# Reading a minibinder's interface with a CBS domain protein

The starting design is a helical minibinder of 71 residues that lays its second and third helices against a CBS domain-containing protein from Archangiaceae.

Target sequence: MTPDAVSAHPEMTLMAAAEMMRLLNVDTLPVVEDERVVGLVTDRGIVVRGLALGFDPRTTPIVRVMARHVPGCEPHEDAREVAERMRQLRVRRLIVMDAQERLLGSVSLGELQQGPRTAPPEDEEIFVHPRP

Starting design: MSKEAMLEMEKEIKKAAHMPPLRMFYKVFKILLREYDKTKDEKIRKEIERKALRNFEVFEAEKELVLKKLQ

This is the structural model for those sequences.
């Protein structure tokens, strides 16, 4: 699990969220309000639900384009079950939340992998999992 | 020299970090400063400086919108 996940605020503009994605090299940001995860914004959502509908990215808040159903896991869930759920969802990262839906971090499929299939990439999450 | 400019930007972002829509810019800027201090590779430092400047520019645009809503 990678602690201190970076998140967006619902009033953040589409442009600011896209810039955060660019700076952090991620395609998805959890959206947090009052310390609770309230949604998920993606680069696809910004394009398809924002730009494609003519919304101005400099003024449109991400709450207008975010997904309100956030797939996630709890920090002590069985790693094999989480990995299988990630494969079914076709995601490489899953949001880690507590029972109160507070954002705790994220986890990648590589971090959960047990056994000798492939080596996980070292730089999957630069800002949440800092490495040299 | 460029680090001094980054520290001044950090001060400006910190002043606004109490406003929830702007808080993430401070967190990201602090991450960039930590990564800057971890390396002596000038190519990596220049890349971090460019990211910091862009983060600050987007912060300034976002702050203007937030402040207009308060007036």
């Amino acid at each position: 699990m990678t602690p201190d996940a970076v998140s967006a605020h619902p009033e953040m503009t589409l442009m600011a969220a896209a810039e955060m994605m660019r700076l952090l090299n991620v395609d998805t940001l959890p959206v947090v309000e009052d310390e609770r995860v309230v949604g998920l914004v993606t680069d696809r959502g910004i394009v398809v639900r924002g730009l494609a509908l003519g919304f101005d990215p400099r003024t449109t808040p991400i709450v207008r384009v975010m997904a309100r159903h956030v797939p996630g896991c709890e920090p002590h869930e069985d790693a094999r079950e989480v990995a299988e759920r990630m494969r079914q969802l076709r995601v490489r990262r899953l949001i880690v939340m507590d029972a109160q839906e507070r954002l705790l971090g994220s986890v990648s499929l590589g971090e959960l992998q047990q056994g000798p299939r492939t080596a996980p990439p070292e730089d999957e999450e630069i800002f949440v999992h800092p490495r040299p | 020299m460029s680090k001094e400019a980054m520290l001044e930007m950090e001060k400006e972002i910190k002043k606004a970090a109490h406003m929830p829509p702007l808080r993430m810019f401070y967190k990201v800027f602090k991450i960039l400063l930590r990564e800057y201090d971890k390396t002596k590779d000038e190519k990596i430092r220049k890349e971090i400086e460019r990211k910091a400047l862009r983060n600050f520019e987007v912060f300034e645009a976002e702050k203007e919108l937030v402040l207009k809503k308060l007036q």

Every structure and outcome here comes from a model's prediction, and none has been measured.

On binder helix 2, Met24, Phe25 and Val28 gather around the target's Met20, while Pro21 rests against the target's His9. On helix 3, Lys51 and Asn55 meet target Leu23, Arg54 forms a salt bridge with target Glu19, and Glu62 hydrogen-bonds to target Thr13. Each trial makes one or more swaps in the parent sequence, the best design so far.

## The middle of helix 3

What does V58K do to the starting design? Predicted affinity is far lower. Binder Val58 sits against target Ala16 and Glu19, and with lysine there the model cannot place the binder reliably. Although lysine could in principle pair with the glutamate, this spot probably suits a compact, nonpolar side chain. Val58 stays.

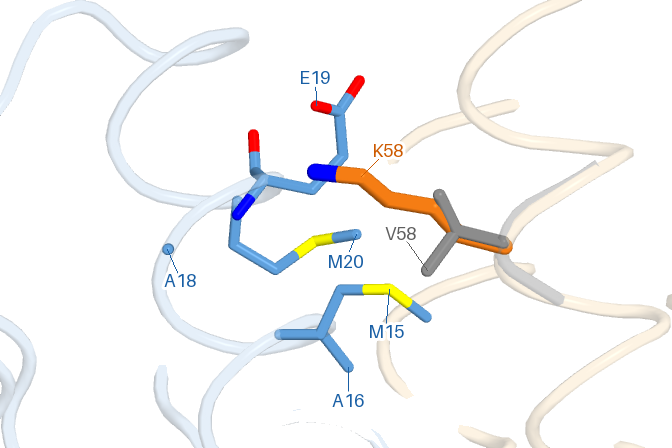
V58K is overlaid on the parent's pose near target Ala16 and Glu19, with the old side chain gray, the new one orange and target residues blue. Here and below, any dashes link polar atoms that lie close in one sampled model; only those that persist from model to model count as bonds in the text.

## Helix 2 and its neighbors on helix 3

How does P21S/I31M/L33I/K46A fare? It is more likely to bind, by the model, and becomes the parent sequence. Binder Ile31 only grazes target Val6, whereas the longer, more flexible Met31 settles against target Leu24. Ser21 keeps the contact with target His9, binder positions 33 and 46 make no lasting contact, and Arg54 loses its salt bridge to target Glu19. The new hydrophobic contact may explain the gain, but no swap is tested separately.

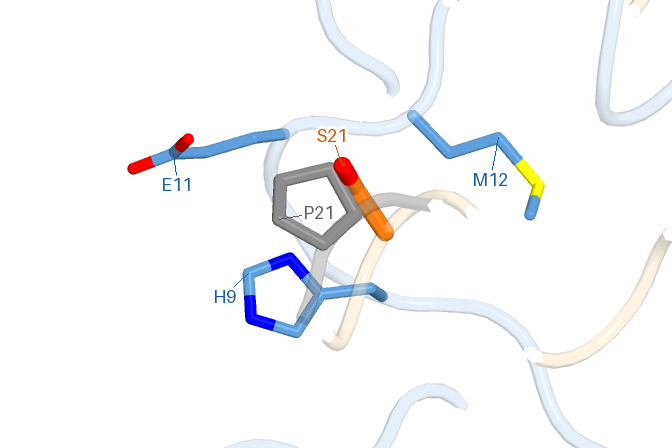
P21S is shown beside target His9, Glu11 and Met12.

Is there room for M24W? The swap is expected to hurt badly. Binder Met24 fits among target Val6, Ser7 and Met20, and tryptophan leaves no dependable docking. Its rigid double ring is probably too bulky for that space.

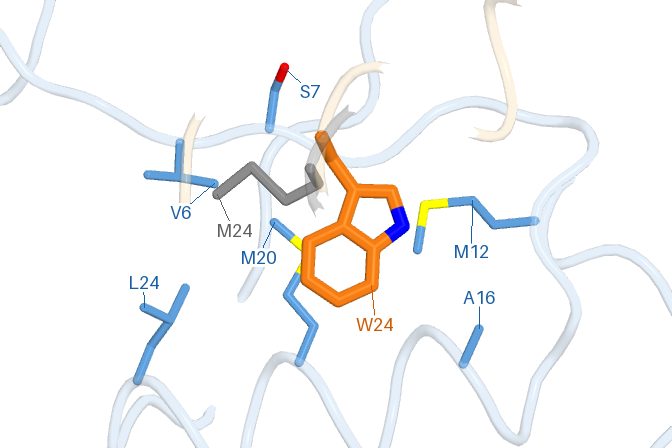
M24W is shown among target Val6, Ser7, Met12 and Met20.

What about M31R/K51R/A61L/L65S? Predicted affinity drops steeply, despite new contacts: Arg31 forms a salt bridge and a hydrogen bond with target Asp4, Leu61 meets target Met15, and Leu32 reaches target Leu23. In exchange, position 31 leaves target Leu24, position 65 leaves target Thr59, and Lys69 loses a salt bridge to target Glu11. Arg51 also brings its positive charge close to target Arg22. These costs seem to outweigh the gains.

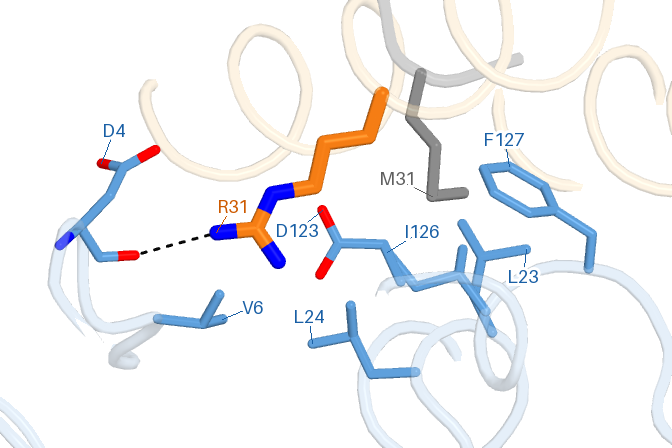
M31R is shown with target Asp4, Val6, Leu23 and Leu24.

Does M24V/R54D/N55K/L65Q improve on the parent sequence? By the model, it is much less likely to bind, and its placement is uncertain. Asp54 might have relieved the repulsion between binder Arg54 and target Arg22. However, the trial also shortens Met24, replaces Asn55, which has a backbone hydrogen bond with target Glu19, and puts a polar group where Leu65 meets target Thr59.

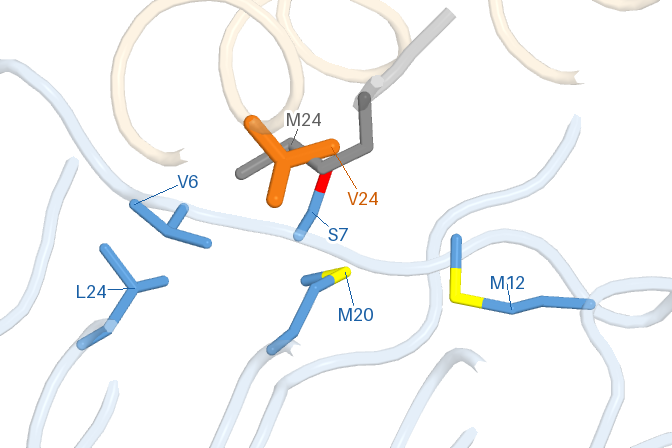
M24V is shown near target Val6, Met12 and Met20.

Can helix 2 take F25E? Predicted affinity is far lower. Binder Phe25 covers target Ala16 and Met20, and the glutamate variant finds no settled position. Burying a charge against these nonpolar side chains would cost it its water without supplying a partner, a likely reason for the loss.

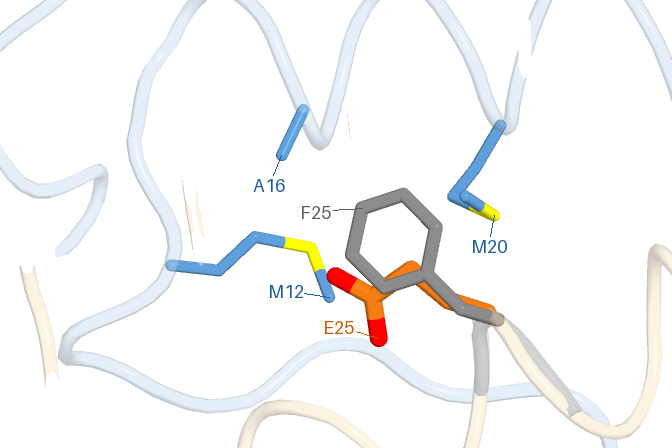
F25E is overlaid on the parent's pose beside target Met12, Ala16 and Met20.

Where does S21F/M24L/K51F/R54N lead? The set is expected to hurt greatly, and no trustworthy complex emerges. Aromatic rings replace Ser21, next to target His9, and Lys51, next to target Leu23, so crowding is plausible. Their effects cannot be separated from the swaps at binder positions 24 and 54.

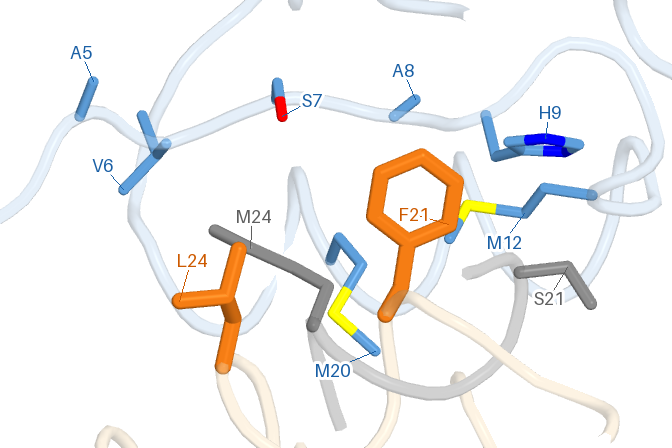
M24L and S21F are overlaid on the parent's pose near target Val6, His9 and Met20.

How does the design respond to M24H/K51H/E62L/L65N? It becomes far less likely to bind, by the model, which cannot settle on an arrangement. Leucine cannot reproduce the hydrogen bonds from binder Glu62 to the side chain and backbone of target Thr13. His24 and Asn65 also put polar groups at formerly hydrophobic contacts, and His51 alters the contact with target Leu23, so several causes are possible.

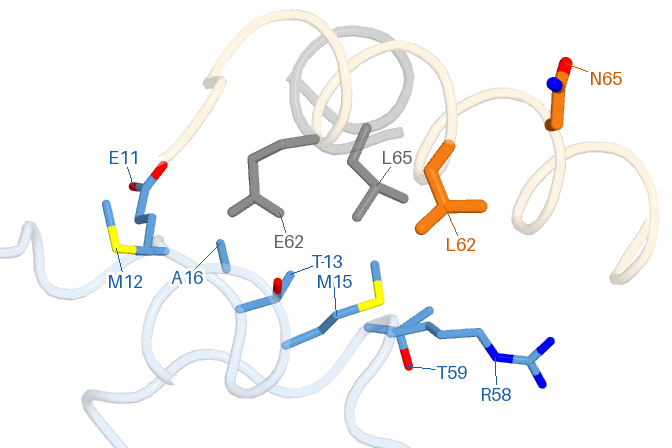
E62L and L65N are overlaid on the parent's pose near target Thr13 and Thr59.

What happens with M24L/F25A/K40S/I48L? Predicted affinity is about unchanged, so the parent sequence stays. Binder Leu24 nestles among target Val6, Ala8, Met12, Met20 and Leu29, and Arg54 regains its salt bridge with target Glu19. The small Ala25 only brushes target Met20, while binder positions 40 and 48 have no stable contact. A gain at position 24 may be offsetting the missing ring at 25.

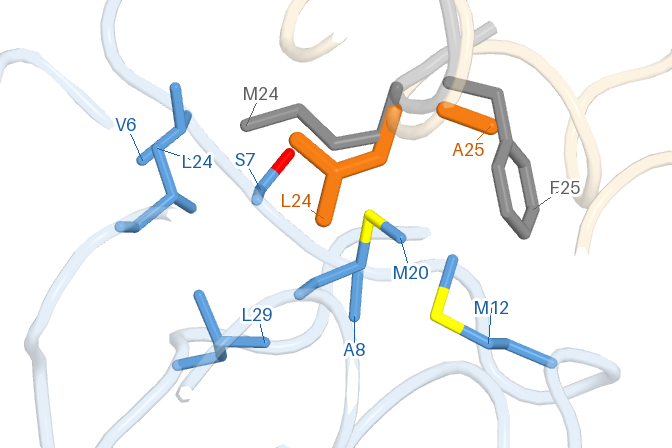
M24L and F25A are shown with target Val6, Met12, Met20 and Leu29.

And F25P/M31L/L32P/L65V? These swaps are expected to hurt severely, and the binder has no clear docking. Proline lacks the backbone hydrogen that a helix relies on, so prolines at 25 and 32 probably distort helix 2. The side chains that meet target Met20, Leu24 and Thr59 shrink or shorten as well.

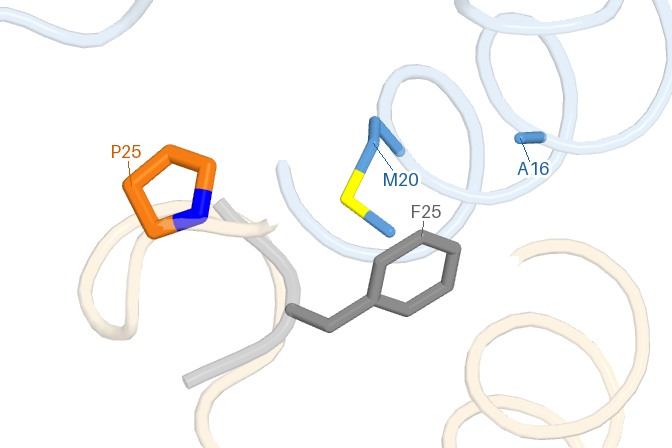
F25P is overlaid on the parent's pose beside target Ala16 and Met20.

## Toward the end of helix 3

Does K69I matter, so near the binder's end? Predicted affinity is much lower. Binder Lys69 forms a salt bridge with target Glu11, whereas isoleucine makes no sustained contact. Arg54 recovers its bridge to target Glu19 without rescuing the design, which suggests that the outlying charge pair is the more valuable one.

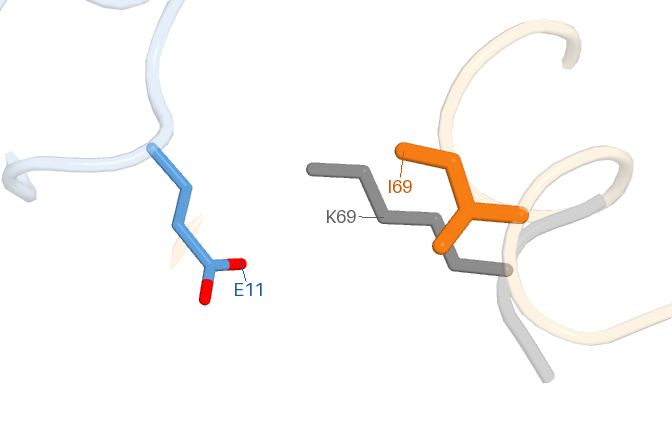
K69I is shown with target Glu11.

What comes of F25V/A61M/E62N/L65R? The model finds binding far less likely and offers no reliable complex. Asn62 is shorter than glutamate and may fall short of target Thr13, while Arg65 could be repelled by target Arg58. Val25 also gives up the ring over target Met20, and Met61 adds bulk near target Met15.

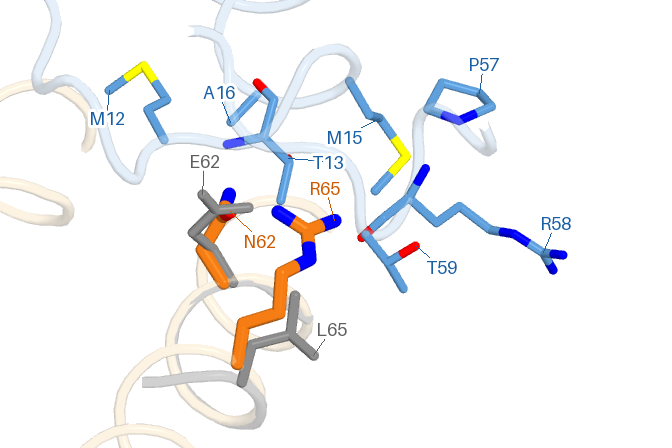
E62N and L65R are overlaid on the parent's pose near target Thr13, Arg58 and Thr59.

Would R54E/A61D/E62L/L65I suit helix 3? Predicted affinity falls sharply, with the binder's position left unresolved. Glu54 could attract target Arg22 but could equally repel target Glu19, and Asp61 puts a charge near the nonpolar target Met15. Once again, Leu62 cannot hydrogen-bond to target Thr13, which is suggestive but does not isolate a cause.

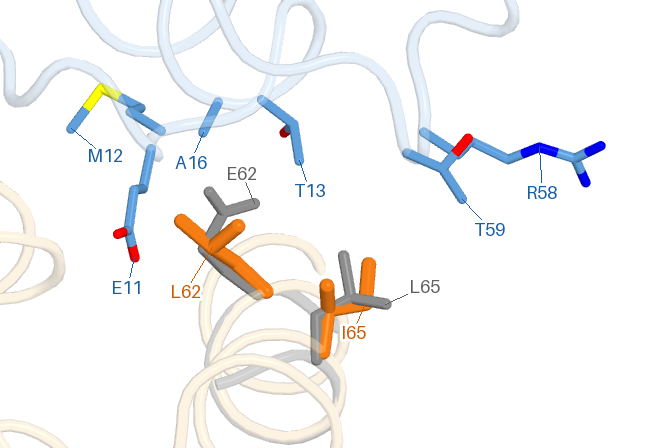
E62L and L65I are overlaid on the parent's pose near target Thr13, Ala16 and Thr59.

## Around target Met20 and Leu23

What is the effect of M24R/F25M/L32S/A61I? It is expected to hurt a great deal, and the model yields no convincing placement. The likeliest culprit is Arg24, which brings a long, charged side chain to the space between target Val6 and Met20. The accompanying swaps, including the loss of the binder's Phe25 ring, may contribute.

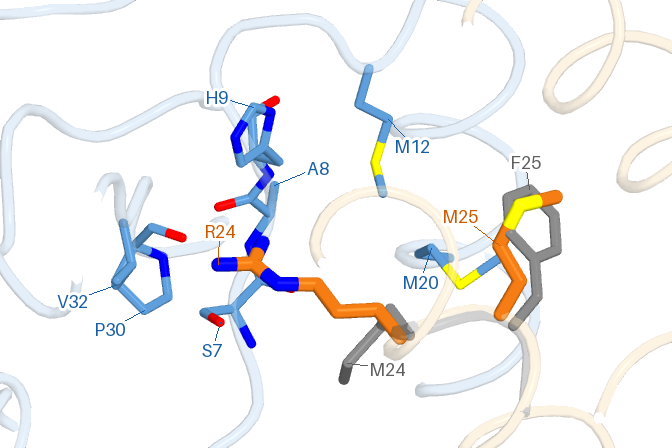
M24R and F25M are overlaid on the parent's pose near target Ser7, Met12 and Met20.

How about F25Y/K51R/N55R/A61K? This variant is far less likely to bind, by the model, and its docking is indeterminate. Arginines replace the binder's Lys51 and Asn55, both against target Leu23, and may be repelled by target Arg22 next door. Tyr25 and Lys61 add polar groups near target Met20 and Met15, another possible cost.

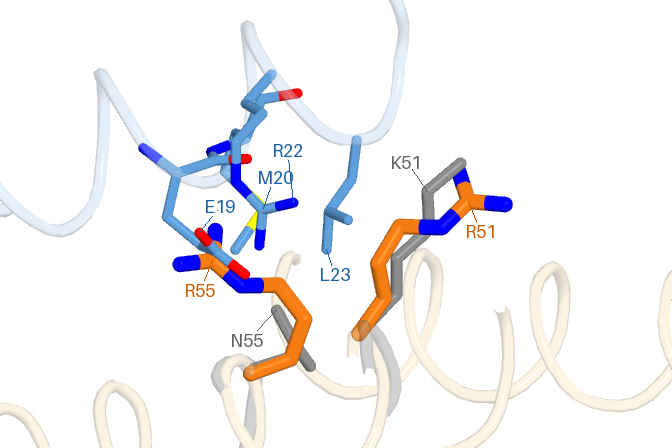
K51R and N55R are overlaid on the parent's pose near target Glu19, Arg22 and Leu23.

What does M24L do alone? Predicted affinity is higher, and the swap joins the parent sequence. Binder Leu24 keeps target Val6 and Met20 and trades the polar Ser7 for Met12, while Arg54 no longer sits close to target Arg22. Leucine's branched shape seems to suit this hydrophobic hollow. In hindsight, its companion swaps probably masked the benefit in the earlier trials containing M24L.

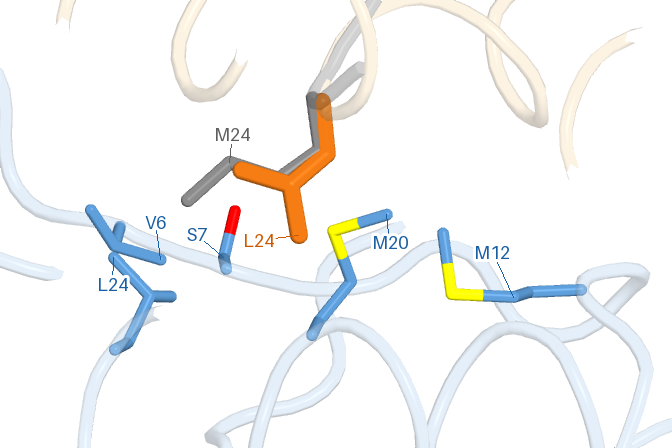
M24L is shown among target Val6, Ser7, Met12 and Met20.

How does L24M/K27Q/E62Q/K69H compare? It is expected to hurt, though less than the other losing trials. The restored Met24 touches a broader patch, including target Ala8 and Leu29, and Gln27 gains a firm contact with target Val6. But Gln62 bonds only to the backbone of target Glu11 and Thr13, losing the threonine's side chain, and His69 loses the salt bridge to target Glu11. Wider contact apparently does not make up for these polar interactions and the leucine's fit.

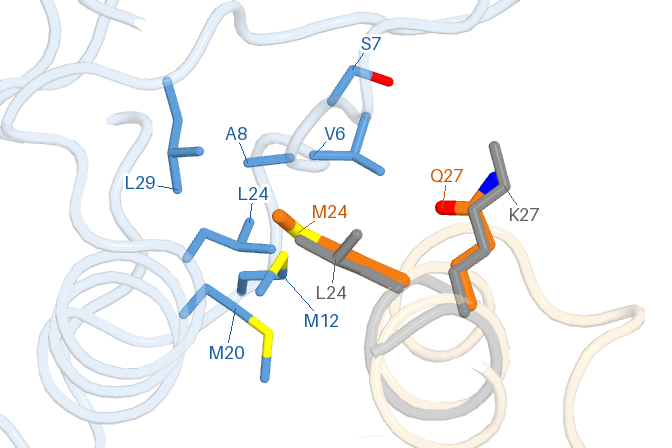
L24M and K27Q are shown with target Val6, Ala8, Met12 and Met20.

## The whole interface

The best design carries P21S/M24L/I31M/L33I/K46A. Its predicted affinity is far higher than that of the start, and its interface is modelled with confidence.

Final sequence: MSKEAMLEMEKEIKKAAHMPSLRLFYKVFKMLIREYDKTKDEKIRAEIERKALRNFEVFEAEKELVLKKLQ

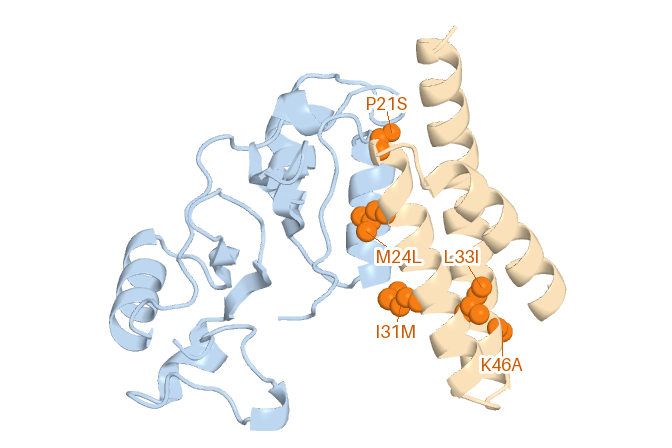
The final complex shows the target in pale blue and the binder in pale orange, with side chains that differ from the start as orange spheres.

The predictions favor a hydrophobic center, with binder Leu24, Phe25 and Val28 around target Met20 and Met31 against target Leu24. At binder position 24, leucine does better than methionine, and tryptophan does far worse. Position 25 accepts alanine in one combination but rejects glutamate.

Along helix 3, they favor a compact Val58 against target Ala16 and a positive Lys69 for target Glu11, both supported by single swaps. Combined swaps argue, less directly, for keeping Glu62 bonded to target Thr13, Leu65 against target Thr59, and Lys51 and Asn55 beside target Leu23. The salt bridge from Arg54 to target Glu19 appears dispensable. The predictions point away from charge or excess bulk in the hydrophobic center, new prolines within helix 2, and added arginines near target Arg22.